The target is a bacterial UspA domain-containing protein.

Target sequence: MTILVAYVPRPEGQAALDKGIEIATRRNERLVVVNAGPGGRQEDPSLINGYEAERVEERLSALPIQAEFKQFVRGKSAIEEIEEMVEQLQVSVLIIGLRKRSPVGKLLLGSMAQEILLNVPCPVLAVKAA

Starting minibinder sequence: MRVFSLSEYLERFVREDPKIRELYEEAKKLLEKEGFSMDIEVIEFERGGKPVYIFIAHAPNSFYAFLVEKPTLKEASRERLKATVKLLGN

Predicted structure:
Amino acid sequence: MTILVAYVPRPEGQAALDKGIEIATRRNERLVVVNAGPGGRQEDPSLINGYEAERVEERLSALPIQAEFKQFVRGKSAIEEIEEMVEQLQVSVLIIGLRKRSPVGKLLLGSMAQEILLNVPCPVLAVKAA
Amino acid sequence: MRVFSLSEYLERFVREDPKIRELYEEAKKLLEKEGFSMDIEVIEFERGGKPVYIFIAHAPNSFYAFLVEKPTLKEASRERLKATVKLLGN
């Protein structure tokens, strides 16, 4: 069983990572953390730099479970990369960060969250920053 | 977009198939045990001219969601749902 975390360098991305580590450690499951985007001429604030990637890798290497970080910057959207990984890794749950959109108990989906839910073939756990 | 309760969805779109209803009630119990809402939302979307449904169970700072394109779940999908809810447990 593989838990996949879609990581972005924002508080909700950290919340997703923290939750993924918690669940994977509790269950002794494989953890994969992905940061992805198409790349190109403009900076993508959702892509992490080398320093942040190194810090994430260091954190994962210290875990008592099988854990790895992957970054893809190869002309595909983050959603496209996640869809491929979910299939290739037989992902049981995708964990994503959720920006605050509505009060607790009422859901308003951002366009990215909606697109993930409609296209990714596994269950999704969405978490807000604490 | 149309929003339903789980009960409303089952009554309107999942005929009197007790196997399917039992599956959804079991999944609801597992999600509730893990602290998610007892009132699961069902959101209807259109994809390629056909309706698809997203089932959402809420918790205070999170939600758990999965896509259902048809009103039925295959046996393999049922076991995946159970395993996923156990992963979220405790």

All structures and binding effects here are computed rather than measured, so they may be mistaken.

Problem. The starting binder is the first baseline, the design to beat until another improves on it. Its Y64, on strand 4, rests against target P123. Does Y64->E disrupt the binder's association with the target?

Solution. Yes, association is predicted to be disrupted, and the baseline stays. No reliable bound structure emerges. A charged glutamate is probably a poor replacement for an aromatic ring against nonpolar proline.

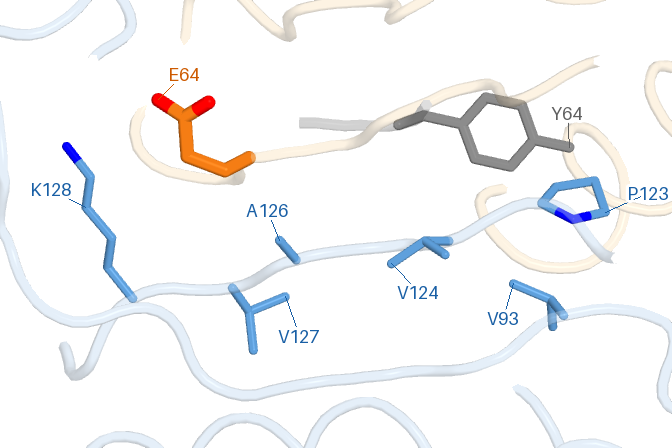
Y64->E on the baseline's pose, near target P123 and V124, with the old side chain gray, the new one orange and target residues blue. Dashes in these pictures mark polar contacts in a single prediction; the text goes by what most predictions agree on, which may be fewer bonds.

Problem. Binder N90, in the terminal loop, grazes target R26 and R27. Would the N90->G design bind less well than the baseline?

Solution. No, it is predicted to bind about as well, and is not adopted. Glycine brushes the same arginines, suggesting that the asparagine side chain adds little.

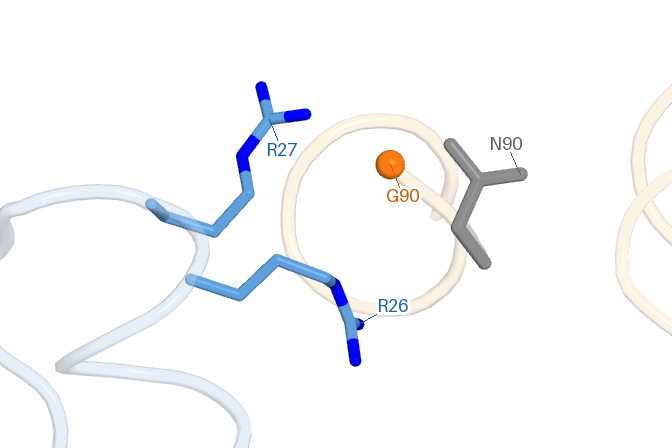
N90->G beside target R26 and R27, with the baseline laid onto the new pose.

Problem. Binder L67, on strand 4, only just reaches target L117 and L118. Does the L67->R design hold on to the target more tightly?

Solution. Seemingly yes: its predicted grip is far tighter, and it becomes the baseline. R67 hydrogen-bonds to the backbone of both leucines and lies against L118, while binder V3 gains contact with target L107. The two leucines sit near the end of a target helix, where exposed carbonyl oxygens plausibly welcome a long, positively charged hydrogen-bond donor.

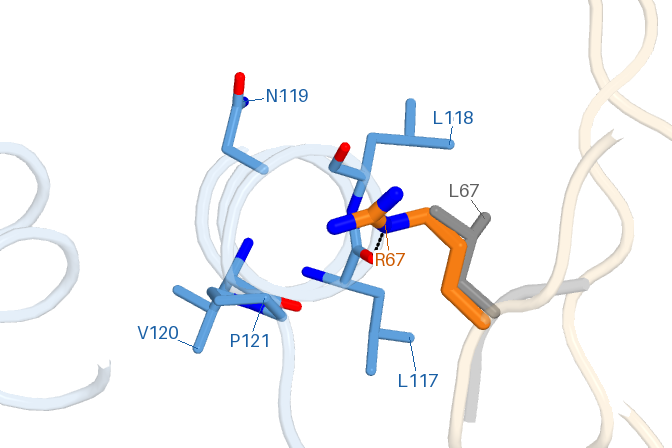
L67->R beside target L117, L118 and N119.

Problem. Binder I43, on strand 2, grazes target L107, while R67 bonds to the backbone of target L117 and L118. Is binding preserved with I43->V and R67->W?

Solution. No, predicted binding is reduced, and neither substitution is kept. V43 meets target V104. W67 retains the bond to L117 and spreads over target L118 through P121, but the bond to L118 goes, as does binder A65's contact with L117. Broader packing may not replace arginine's polar interactions, although either substitution could be responsible.

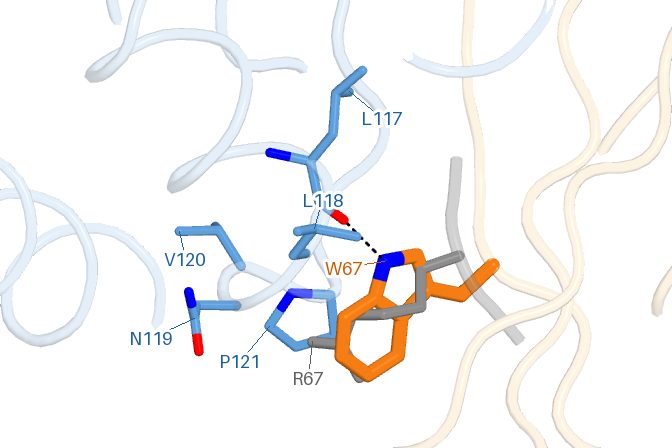
R67->W with target L117 through P121.

Problem. Binder L87, in helix 3, sits against target V93. Might L87->E make this a weaker binder?

Solution. Yes, a far weaker one in the prediction, so leucine stays. E87 forms a salt bridge with target R27 and touches I23 and R26, but leaves V93, and binder K86 loses its backbone bond to R27. The new charge pair apparently cannot repay the loss of nonpolar packing.

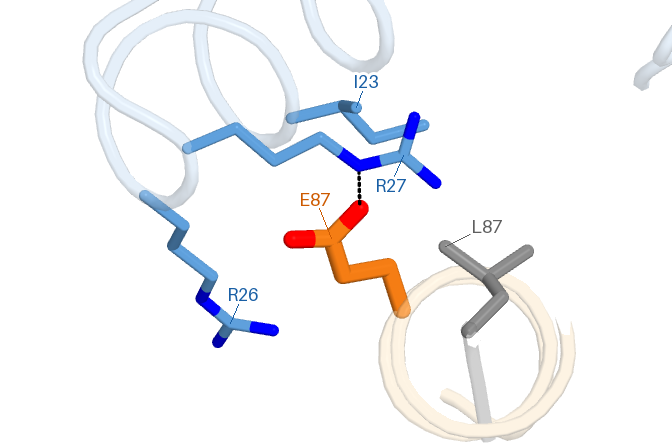
L87->E near target I23, R26 and R27, with the baseline laid onto the new pose.

Problem. Binder F36, in a loop, contacts target L125, and binder S62, on strand 4, contacts target V127. In brief, what is the expected effect of F36->I with S62->F?

Solution. The pair is expected to diminish binding greatly and is dropped. F62 covers both L125 and V127, but I36 makes no lasting contact. Lost reach at 36 or crowding at 62 could explain the result.

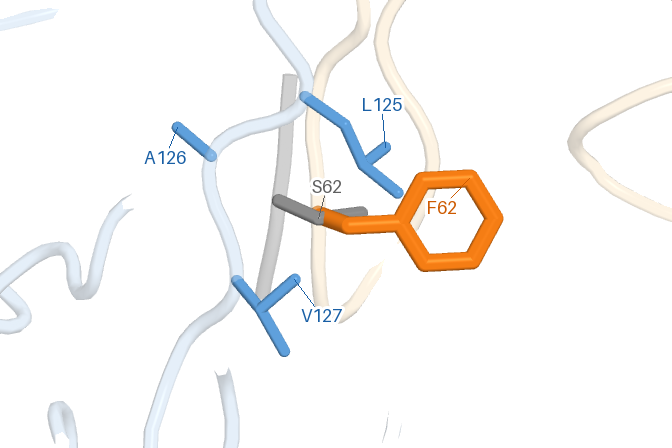
S62->F beside target L125, A126 and V127.

Problem. Binder A65, on strand 4, touches target L117 and pairs backbone to backbone with target V124. Does A65->R disrupt association?

Solution. Yes, severe disruption is predicted, and alanine stays. R65 keeps the pairing and adds bonds to the backbone of target L117, V120 and C122. However, binder R47 loses its bond to target L118, and binder I54 leaves L117. A large side chain here probably displaces its neighbours.

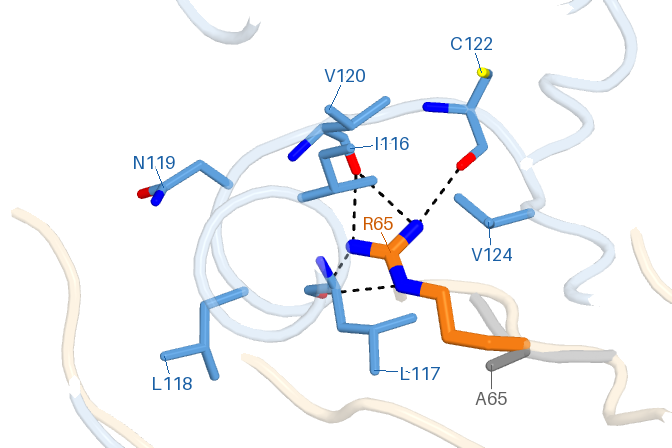
A65->R among target L117, V120, C122 and V124.

Problem. Binder R67 hydrogen-bonds to the backbone of target L117 and L118. Would the R67->D design bind less well than the baseline?

Solution. Yes, far less well by prediction, and it is discarded. No dependable placement on the target is found. Aspartate is short, negative and unable to donate those bonds, so it likely suits the helix's carbonyls poorly.

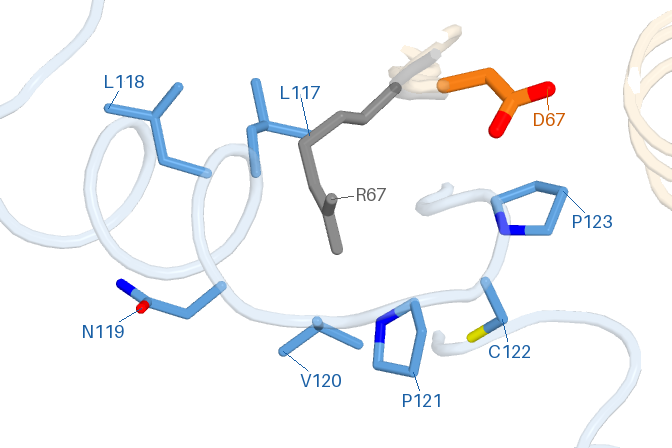
R67->D on the baseline's pose, near target L117 through P123.

Problem. Binder F45, on strand 2, lies across target Q114 and L118. Does the F45->I design hold on more tightly?

Solution. Seemingly not; its modelled grip loosens, and phenylalanine remains. I45 keeps L118 but loses Q114. Isoleucine is also hydrophobic, so the ring's reach and breadth appear to matter.

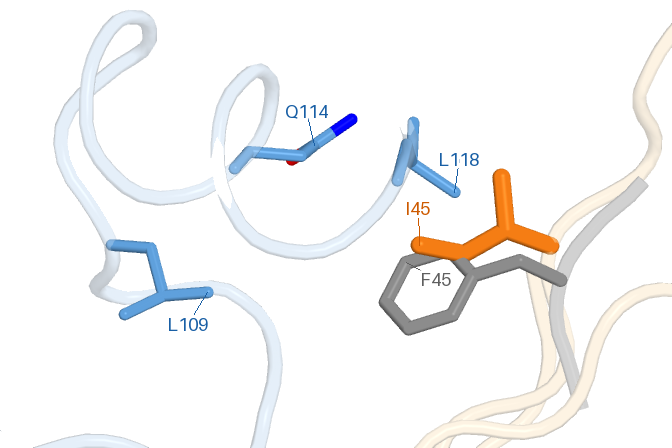
F45->I with target L109, Q114 and L118.

Problem. Binder E41, on strand 2, leans on target K106, and binder R67 bonds to the target backbone at L117 and L118. Is binding preserved with E41->K and R67->L?

Solution. No, computed binding is reduced, and the baseline stands. K41 has no persistent contact, and L67 merely skims the two leucines. Undoing the earlier arginine gain probably suffices to explain this, so any repulsion between the lysines remains unproven.

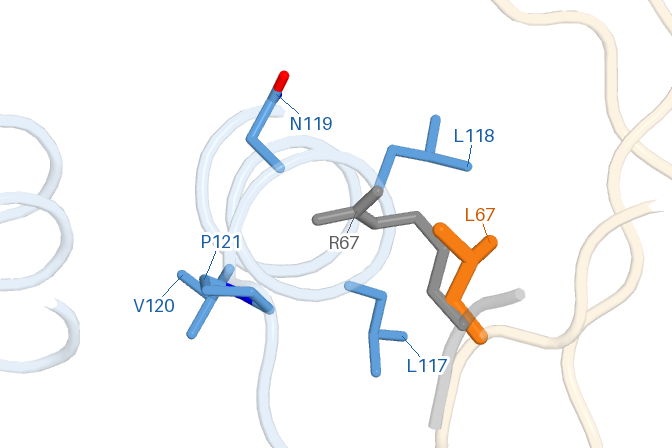
R67->L near target L117 and L118.

Problem. Binder E41 contacts target K106, and binder H58, on strand 3, contacts G105 in the same target loop. Could you say whether E41->P with H58->G makes a weaker binder?

Solution. Yes, a much weaker binder is predicted, and neither is retained. Both positions lose steady contact with the target. Proline lacks a backbone amide hydrogen and glycine is very flexible, so either might also unsettle the binder's sheet.

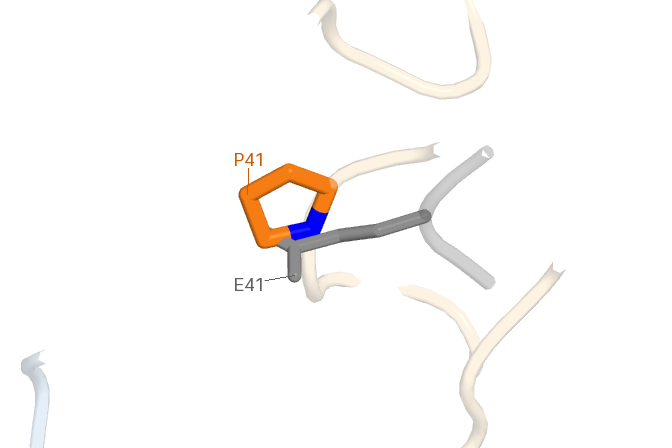
E41->P, with the baseline laid onto the new pose and no target residue close enough to draw.

Problem. Binder A59, on strand 3, grazes target V104, and the backbone of binder G89, in helix 3, bonds to target R27. What effect is expected from A59->Y with G89->I?

Solution. Binding is expected to fall sharply, so the baseline holds. Y59 finds no stable partner, and I89 loses the R27 bond and only brushes target R26, to which binder N90 now bonds. Glycine may permit a backbone shape that isoleucine resists, but the bulky tyrosine could also be at fault.

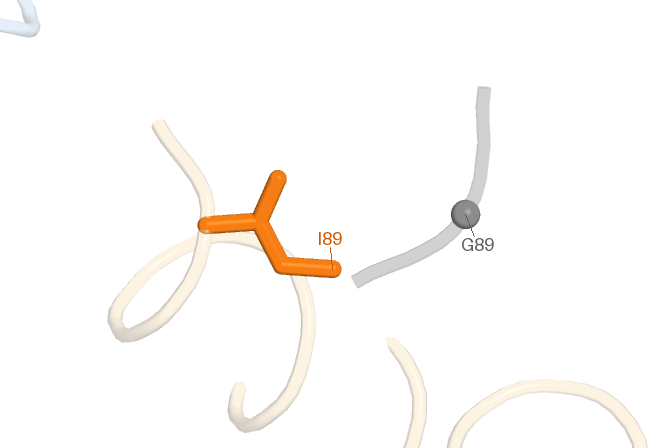
G89->I, with the baseline laid onto the new pose and no target residue within drawing range.

Problem. Binder F63, on strand 4, nestles among target L98, L117 and A126 and pairs with the A126 backbone. Binder R67 bonds to target L117 and L118. Do F63->I and R67->V disrupt association?

Solution. Yes, predicted association is badly disrupted, and both are rejected. I63 keeps the backbone pairing but trades its packing partners for target L109. V67 touches L117 without hydrogen-bonding. Poorer filling of the hydrophobic patch and the missing bonds may both contribute.

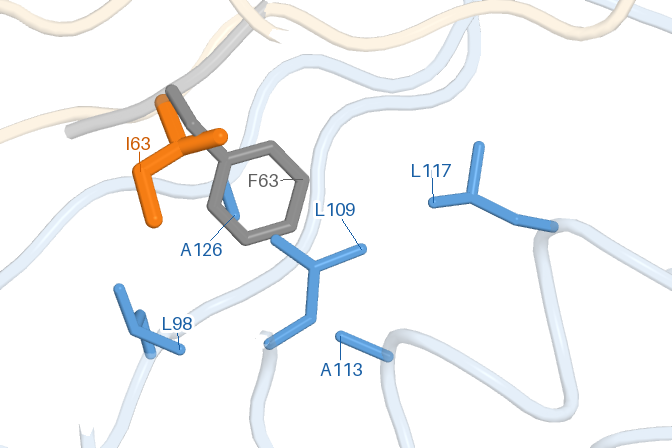
F63->I among target L98, L109, L117 and A126.

Problem. Binder R47, on strand 2, lies against target L118 and hydrogen-bonds to its backbone and to target N119. Binder A83, in helix 3, has no steady target contact. Would a design with R47->K and A83->K bind less well?

Solution. Yes, it is predicted to bind far less well and is set aside. K47 keeps the bonds but loses the packing against L118, and K83 gains no partner. That small change in contacts does not explain so large a drop.

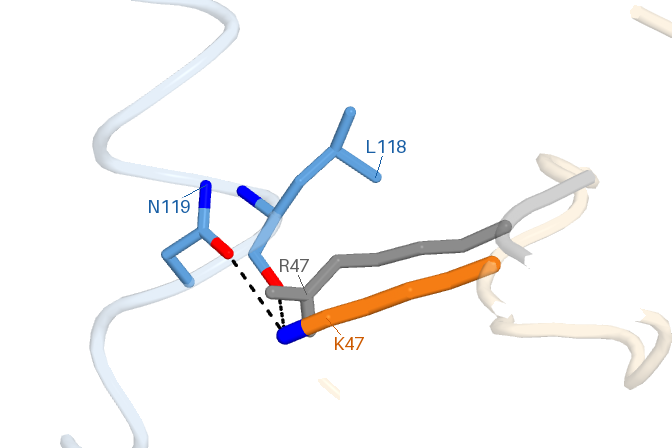
R47->K beside target L118 and N119.

Problem. Binder R47 engages target L118 and N119 from strand 2. Does the R47->P design hold on more tightly?

Solution. Seemingly not; the predicted grip loosens, and arginine stays. P47 makes no lasting contact, and binder I54 and F63 lose target L118 and L117, respectively. Proline cannot donate hydrogen bonds and may distort the strand.

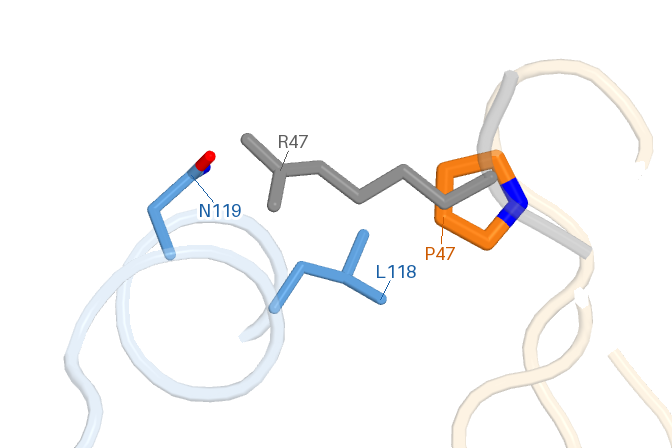
R47->P with target L118 and N119.

Problem. Binder R67 rests on target L118 while bonding to the backbone there and at L117. Is binding preserved in the R67->G design?

Solution. No, predicted binding is greatly reduced, and the baseline is unchanged. The complex has no trustworthy arrangement. Glycine removes the side chain and may loosen strand 4 as well.

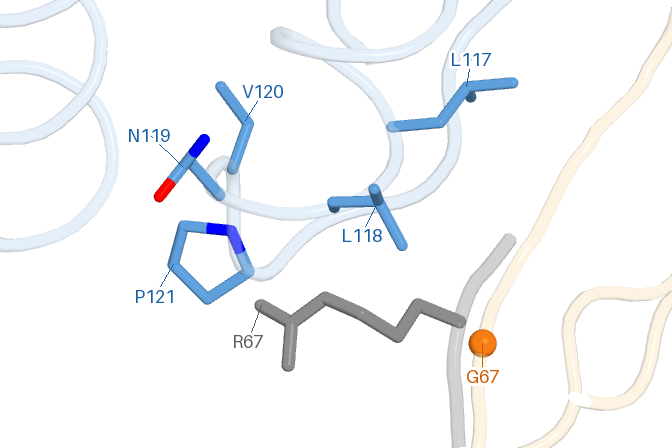
R67->G on the baseline's pose, near target L117 through P121.

Problem. Binder R80, in helix 3, hydrogen-bonds to the backbone of target P121. Might R80->L make this a weaker binder?

Solution. Not weaker; it is predicted to be stronger, in fact, and becomes the baseline. L80 has no steady target contact. Elsewhere, binder E34 forms a salt bridge with target K19, and binder F66 and R67 meet target C122 and N119, respectively, while binder I54 and Y64 lose some packing. Leucine may help helix 3 settle, but the contacts offer no direct explanation.

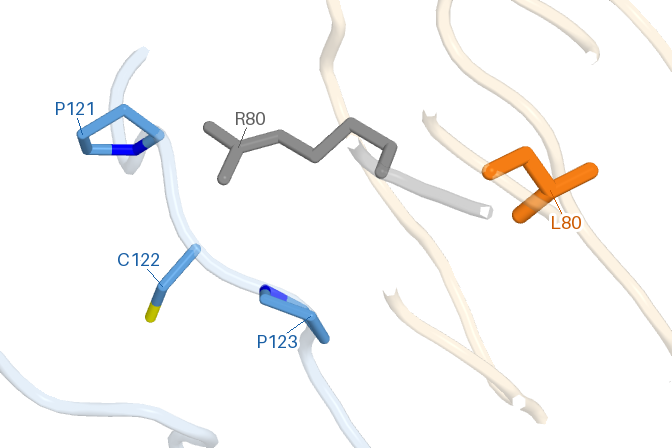
R80->L near target P121, C122 and P123.

Problem. Binder K74 and T84, both in helix 3, make no steady target contact in this baseline. What is the expected effect of K74->Q with T84->V?

Solution. They are expected to enhance binding greatly, and both are kept. Neither new residue holds a target contact. Binder I54 regains target L117, binder Y64 shifts from target P123 to L125, and binder L87 reaches P123, while the K19 salt bridge and the C122 contact disappear. Better seating of the binder is a plausible cause, but neither substitution can be credited alone.

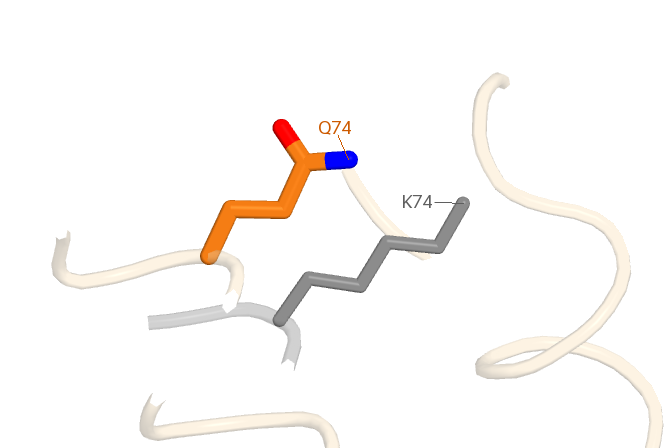
K74->Q, with no target residue near enough to show.

The best design carries L67->R, K74->Q, R80->L and T84->V. It is predicted to bind far better than the start, with a confidently modelled interface.

Final sequence: MRVFSLSEYLERFVREDPKIRELYEEAKKLLEKEGFSMDIEVIEFERGGKPVYIFIAHAPNSFYAFRVEKPTLQEASRELLKAVVKLLGN

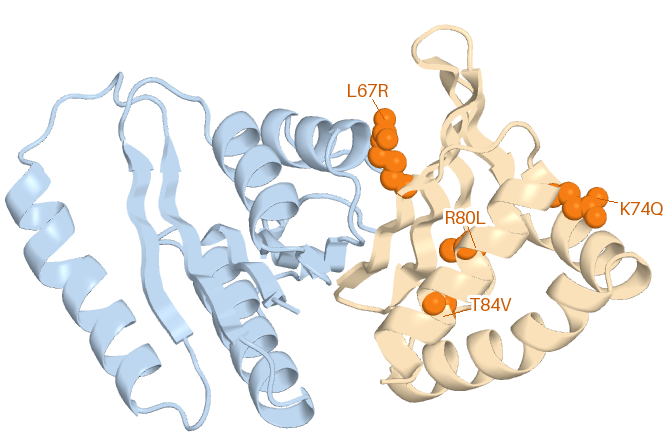
The final complex, with the target pale blue, the binder pale orange and side chains that differ from the start as orange spheres.

The predictions favor a binder that pairs with the target's strand, joining the backbones of binder N61, F63 and A65 to target K128, A126 and V124. Along this stretch they favor a small residue at binder position 65, tyrosine over glutamate at 64 and probably an aromatic ring at 63. The clearest preference is for arginine at 67, which reaches the backbone at the target's helix end around L118, with binder R47 hydrogen-bonding nearby.

Around this core, the modelled interface is largely nonpolar: binder F45 and I54 cover target L118, binder F36 meets target L125, and binder L87 meets target V93 and P123. Helix 3 can also yield predicted gains through uncharged replacements at positions without steady contact.

The predictions disfavor acidic residues at binder positions 64, 67 and 87, bulk at 65, a smaller side chain at 45, and proline or glycine at the strand positions tried. They also caution against adding a hydrogen bond or salt bridge at the cost of the surrounding packing.